The target was a ParB N-terminal domain-containing protein from Gammaproteobacteria.

Target sequence: EHEGSVPTRKLDPACIVPSRWANRHADSFGNADFLRLKQDIEVAGGNVQPIAVRPLPDQAGRYEIVFGHRRHRACSELGLPVLAMVET

Starting minibinder sequence: SVIEEILRRLKSGPKYVRTFYRKIRKAYEEGDLEEIYRLFLEFLDYSDEVLKFYPFYERLKREVEAAQ

Predicted starting complex, target first:
């Protein structure tokens, strides 16, 4: 797998908190598109497209989602590490 | 402009991408930078080409931050 010019890391989904707009995305976790995404992630053993996160200030090892809420949720439900770009 | 570059790339995409093209174009015509940013982040949540679009995200984020 090639990351291009942006480094990626595998992170524990429990270390990543949803942004405040996780509630705006709630209906995107129960539809057929989400279930297909979750199945694809399960087959691959992780998300292929990375999410983007930023470190939380004063909370080492904890991150906030910038985008990728659906993939984070799917990995969390499956108990899989999340491939993420960490914003600096 | 980075927004016009984004729009050009979304215009020629598959159906789900073109839906975002129309929404972002409308926000651009209205001058609503925050709505453009929010829609682009939503697009990235669905995108199969996240790494390809990440540099555009970084440039757009800087414009949004400069406008705050």
């Amino acid at each position: 797998e090639h990351e291009g010019s942006v480094p990626t890391r595998k992170l524990d989904p429990a270390c990543i908190v949803p942004s405040r707009w996780a509630n705006r995305h709630a209906d995107s976790f129960g539809n057929a598109d989400f279930l297909r995404l979750k199945q694809d992630i399960e087959v691959a053993g992780g998300n292929v497209q990375p999410i983007a996160v930023r470190p939380l200030p004063d909370q080492a090892g904890r991150y906030e989602i910038v985008f990728g809420h659906r993939r984070h949720r799917a990995c969390s439900e499956l108990g899989l590490p999340v491939l993420a770009m960490v914003e600096t | 402009s980075v927004i016009e570059e984004i729009l050009r790339r979304l215009k020629s995409g598959p159906k789900y991408v073109r839906t975002f093209y129309r929404k972002i174009r409308k926000a651009y015509e209205e001058g609503d930078l925050e709505e453009i940013y929010r829609l682009f982040l939503e697009f990235l949540d669905y995108s199969d080409e996240v790494l390809k679009f990440y540099p555009f995200y970084e440039r757009l984020k800087r414009e949004v931050e400069a406008a705050q």

All structures and effects on binding were predicted by computer rather than measured.

Once Y46D/L51I was introduced, the predicted interaction between binder and target strengthened. In the binder's third helix, Y46 had rested against target R70, whereas D46 formed a salt bridge with it. In the fourth helix, I51 lay against target P50 as leucine had. Binder D45 also gained a hydrogen bond to target H69, while losing contacts with R70 and R71. Pairing an acid with an arginine plausibly helped, although the two mutations were not tested separately. This design became the template, the best so far and the basis for further mutations.

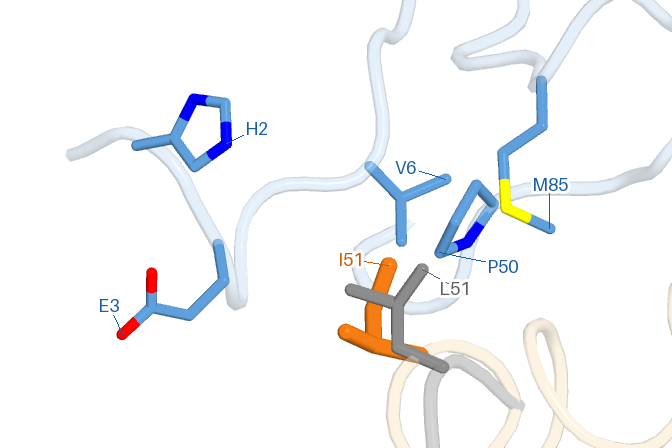
L51I near target P50, V6 and M85, with the old side chain in gray, the new one in orange and target residues in blue. Dashes in these pictures mark polar contacts in a single prediction; the text counts only contacts that most of the models share.

K15E/V50T made predicted binding stronger. Binder position 15, in the second helix, had no lasting contact with the target as either residue. In the fourth helix, V50 had made a backbone hydrogen bond to target Q49 and touched P50, F67 and M85. T50 kept that bond and the F67 contact, and added hydrogen bonds to Q49 and the backbone of P50. Threonine is shaped like valine but carries a hydroxyl, which probably suited this partly polar site. Both mutations were carried forward.

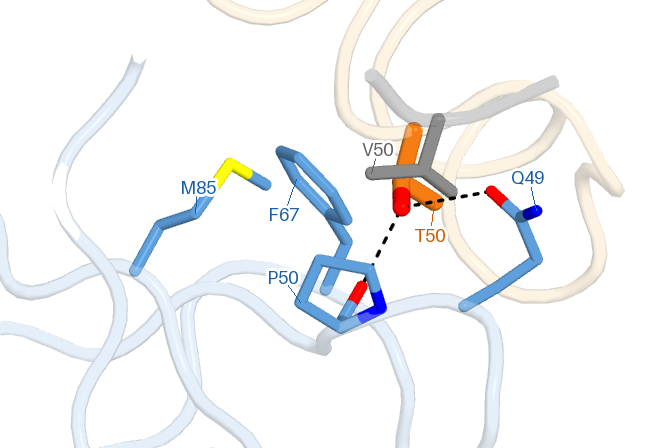
V50T beside target Q49, P50, F67 and M85.

I51V/Y57R, compared with the template, was predicted to reduce affinity sharply, and the complex could not be modelled reliably. Valine shortened the side chain that had met target P50. Binder Y57, in the fourth helix, had lain against target V66 and F67 while hydrogen bonding to R54 and E87. Arginine might pair with E87, but it lacks the ring and could be repelled by R54. The template was retained.

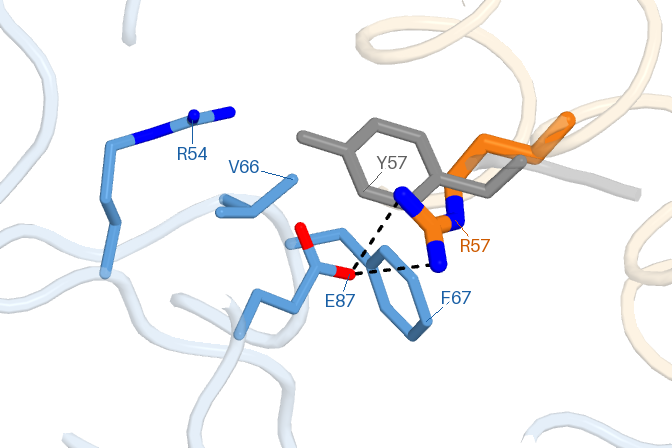
Y57R with target R54, V66, F67 and E87.

Once L44M/Y54F was introduced, the modelled interaction weakened greatly. M44, in the binder's third helix, still touched target F67, and F54, in the fourth, still met target V6, A52, F67 and M85. The contacts therefore did not explain the loss, and neither mutation was kept.

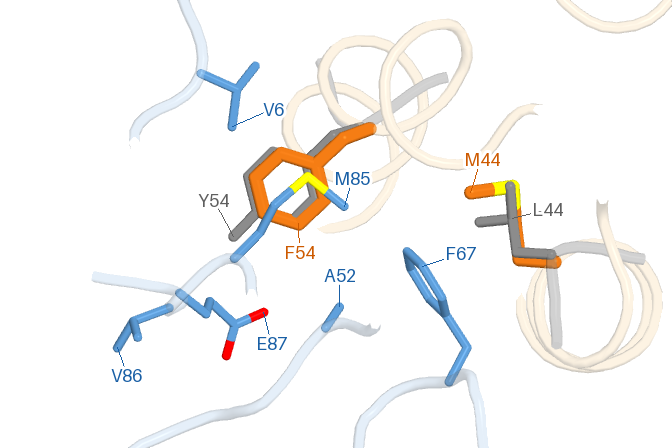
Y54F and L44M near target V6, A52, F67 and M85.

D46E/Y54F made predicted binding much weaker and left the binder's placement uncertain. Glutamate preserved the charge that had paired D46 with target R70, but extended it by one carbon. Y54F had now appeared in two designs with large losses, hinting that the tyrosine hydroxyl mattered, though each time another mutation accompanied it. The template stood.

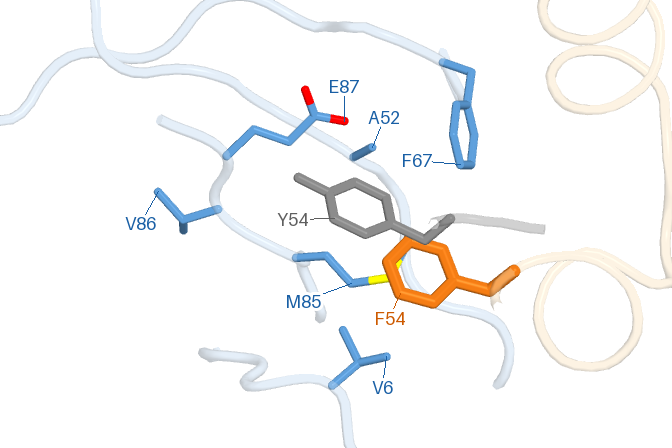
Y54F among target V6, A52, F67 and M85.

Y28L/K52F, compared with the template, was predicted to enhance affinity. Neither binder position, 28 in the second helix or 52 in the fourth, contacted the target consistently before or after. Binder I51, however, gained a backbone hydrogen bond to target Q49. The effect may have been indirect, through the way the binder's helices settled. This design became the new template.

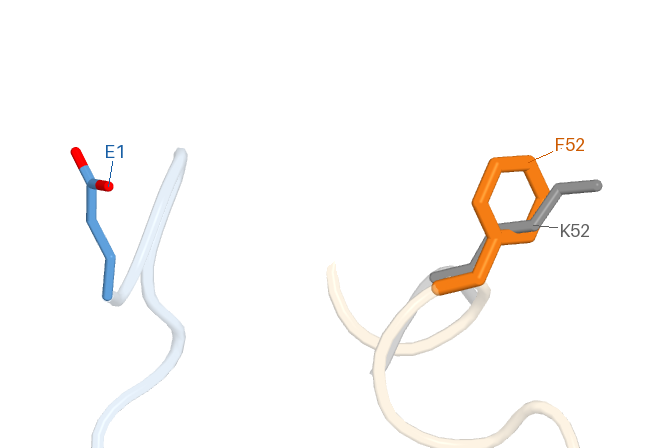
K52F with target E1.

Once D46E/P55T was introduced, the predicted interaction weakened sharply, and no dependable binding arrangement emerged. In the current template, D46 formed salt bridges with both target R24 and R70, a geometry that a longer acid might not reproduce. P55, in the binder's fourth helix, had touched target V6, and threonine replaced its rigid ring with a more polar group. The pair was discarded.

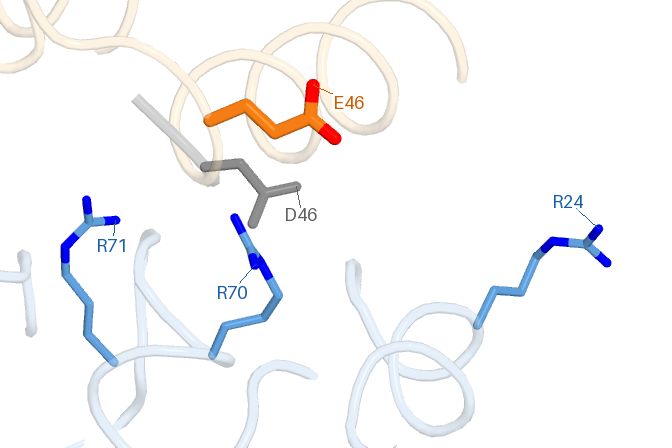
D46E near target R24, R70 and R71.

D46S/I51P made computed binding far weaker, with no reliable model of the complex. Serine removed the charge facing target R24 and R70. Binder I51 had touched target P50 and bonded to Q49 through its backbone, and proline both constrains the backbone and lacks an amide hydrogen. Either change could have been costly, and neither was adopted.

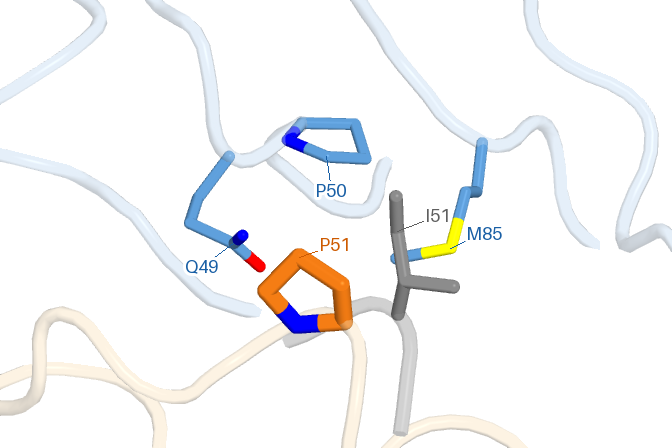
I51P, laid onto the template's pose, beside target Q49, P50 and M85.

Y54V/K61I, compared with the template, was predicted to reduce affinity greatly, and the binder could not be placed with confidence. Valine was probably too small to cover the nonpolar patch of target V6, A52, F67 and M85 as Y54 had. Farther along the binder's fourth helix, isoleucine could not replace the salt bridge from K61 to target E87. The template was unchanged.

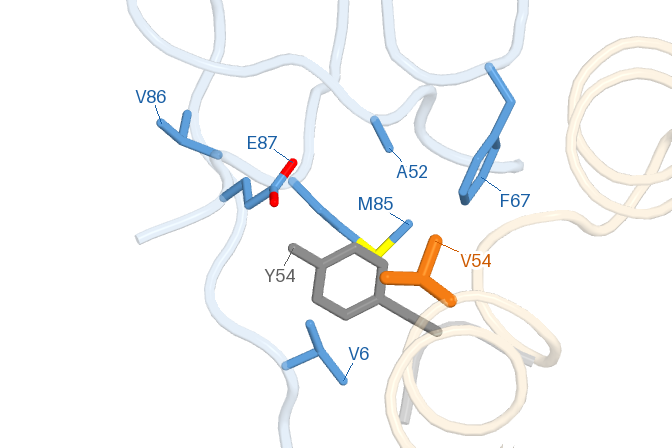
Y54V, superimposed on the template's pose, with target V6, A52, F67 and M85.

Once D46E/D48N was introduced, the modelled interaction became much weaker. E46 kept the salt bridge to target R70 but lost the one to R24. In the binder's loop between the third and fourth helices, D48 had only grazed target Q49 and R71, whereas N48 hydrogen bonded to both. Binder I51 meanwhile lost its backbone bond to Q49. The new bonds apparently did not repay the losses, and the design was set aside. All the D46E designs had fared poorly, suggesting that length mattered here as well as charge.

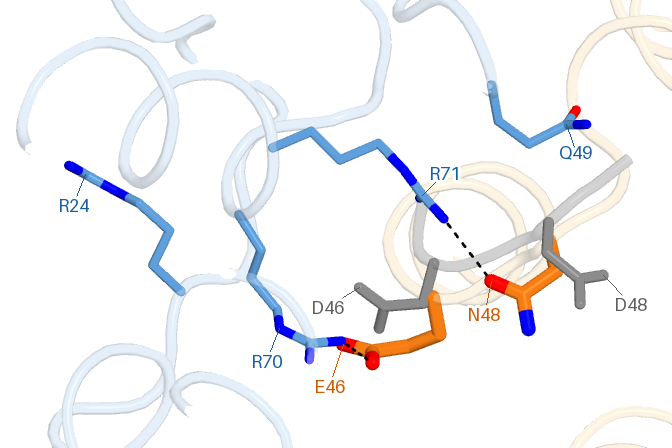
D46E and D48N with target R24, Q49, R70 and R71.

E49A/Y54W made predicted binding far weaker. Binder loop position 49 only brushed target Q49 as either residue. W54 retained the tyrosine's contacts and also reached target E87, so the contacts offered no clear reason for the decline. A larger ring was no guarantee of a better fit, and the template was kept.

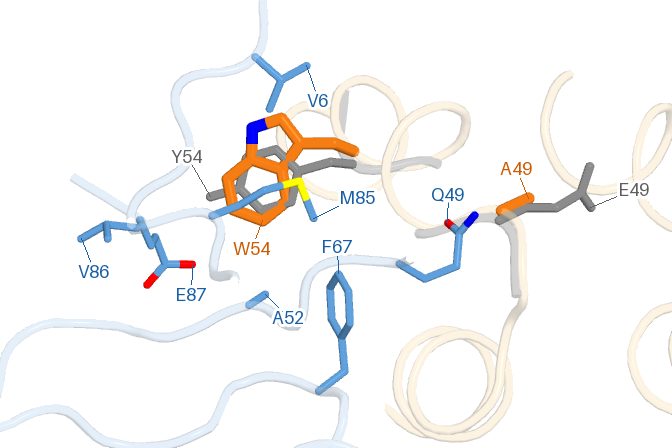
Y54W and E49A near target V6, Q49, A52, F67, M85 and E87.

L44F/T50F, compared with the template, was predicted to lower affinity markedly and gave no trustworthy complex. Binder L44 and T50 had both rested on target F67, where two added rings may have caused crowding. Phenylalanine also lacked the hydroxyl that T50 offered to target Q49 and the backbone of P50. Both mutations were dropped.

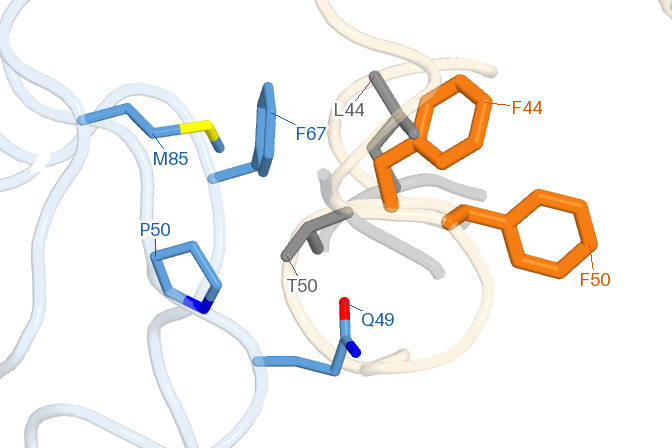
T50F and L44F, placed on the template's pose, near target Q49, P50 and F67.

Once D46R/D48P was introduced, the predicted interaction weakened greatly. Binder R46 lay against target R70, putting like charges together where aspartate had formed salt bridges. P48 made only glancing contact with target Q49 and R71, as D48 had. Repulsion was a likely cause, although proline may also have strained the loop. The template remained.

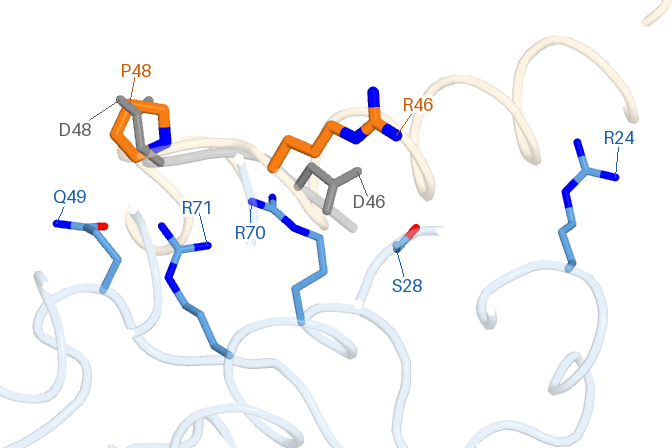
D46R and D48P beside target R24, Q49, R70 and R71.

D45N/K61V made expected binding much weaker, and the binder's position was unresolved. D45, in the binder's third helix, had formed a salt bridge with target R24 and hydrogen bonds to H69 and to the backbone of G68 and H69. Asparagine kept its size but not its charge, while V61 could not pair with target E87. Losing charged partners at both sites probably explained the result, and the design was not pursued.

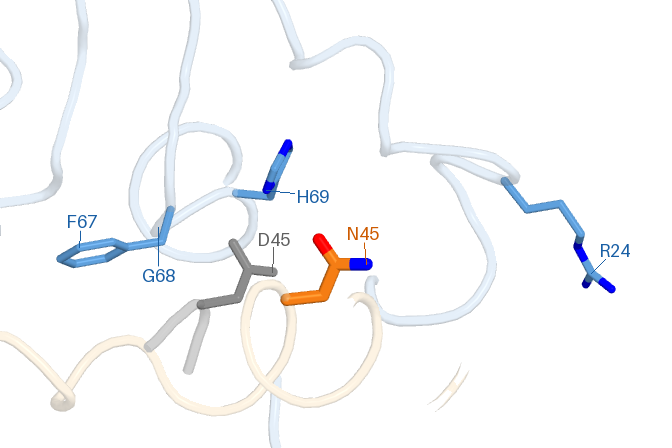
D45N with target R24, G68 and H69.

L44Y/D45E, compared with the template, was predicted to reduce affinity steeply, without a convincing bound model. Tyrosine added bulk and polarity where binder L44 had met target F67. E45 remained acidic, but its extra length may have displaced the carboxylate from the target backbone at G68 and H69. Neither mutation was carried forward.

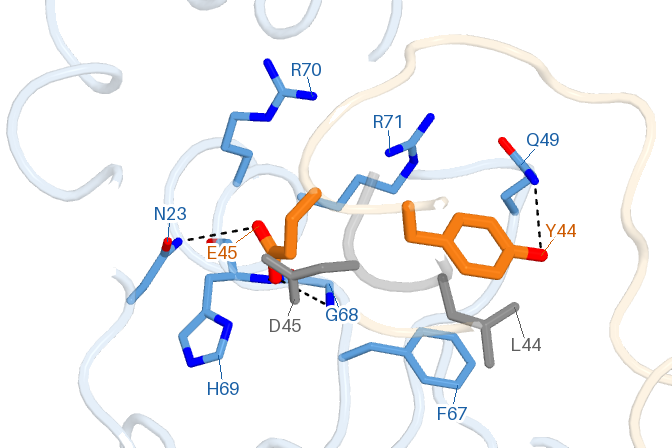
D45E and L44Y near target F67, G68, H69 and R70.

Once T50L/Y57H was introduced, the computed interaction weakened sharply, and the complex was too uncertain to interpret. Leucine could not supply the side-chain hydrogen bonds of binder T50. Histidine, shorter than tyrosine, might neither cover target V66 and F67 nor reach R54 and E87. The template was retained.

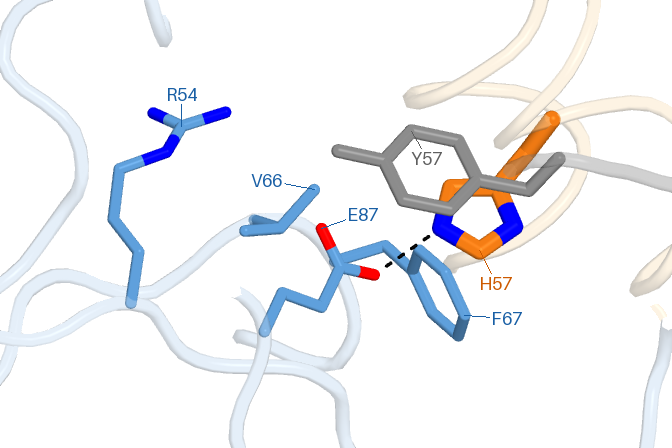
Y57H among target R54, V66, F67 and E87.

E49L/T50N made predicted binding far weaker, again without a reliable complex, and was not adopted. Binder E49 had scarcely touched target Q49, so leucine had little direct contact to disturb. Asparagine can hydrogen bond, but lacks threonine's compact, branched shape. Together with the valine, phenylalanine and leucine designs, this suggested that binder position 50 needed both that shape and a hydroxyl.

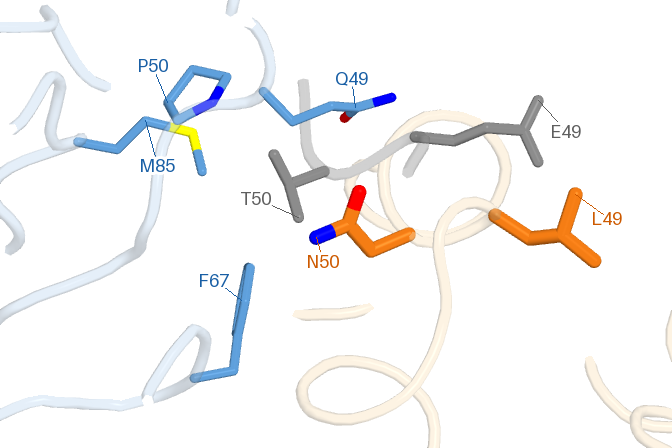
T50N and E49L beside target Q49, P50, F67 and M85.

The best design overall combined K15E/Y28L/Y46D/V50T/L51I/K52F. It had a confidently modelled interface and was predicted to bind far more strongly than the starting design.

Final sequence: SVIEEILRRLKSGPEYVRTFYRKIRKALEEGDLEEIYRLFLEFLDDSDETIFFYPFYERLKREVEAAQ

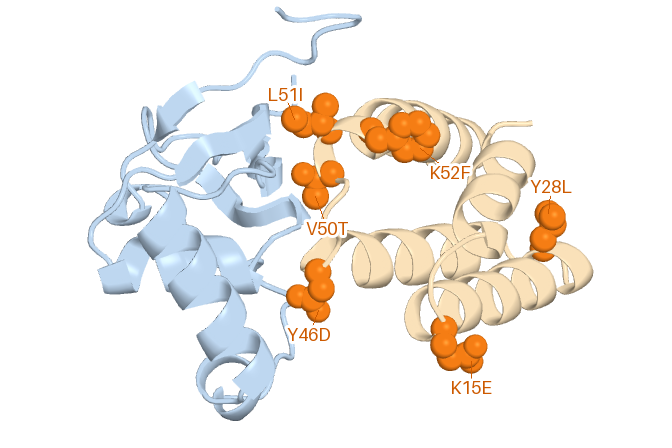
The final complex, with the target in pale blue, the binder in pale orange and side chains that differ from the start as orange spheres.

Against this target, the predictions favored short acids at binder positions 45 and 46, facing target R24, R70 and the G68–H69 backbone. They favored threonine at 50 for hydrogen bonding to target Q49 and P50, supported by backbone bonds from binder S47 and I51. Binder L44, I51, Y54 and P55 covered the nonpolar surface around target V6, P50, F67 and M85. Tyrosine at 57 combined ring packing with hydrogen bonds to target R54 and E87, and lysine at 61 paired with E87.

The predictions disfavored lengthening or neutralizing either acid, placing a positive charge near target R70, adding bulk at binder positions 44 and 50, and replacing Y54, Y57 or K61. Because mutations were always made in pairs, each of these preferences remained an inference.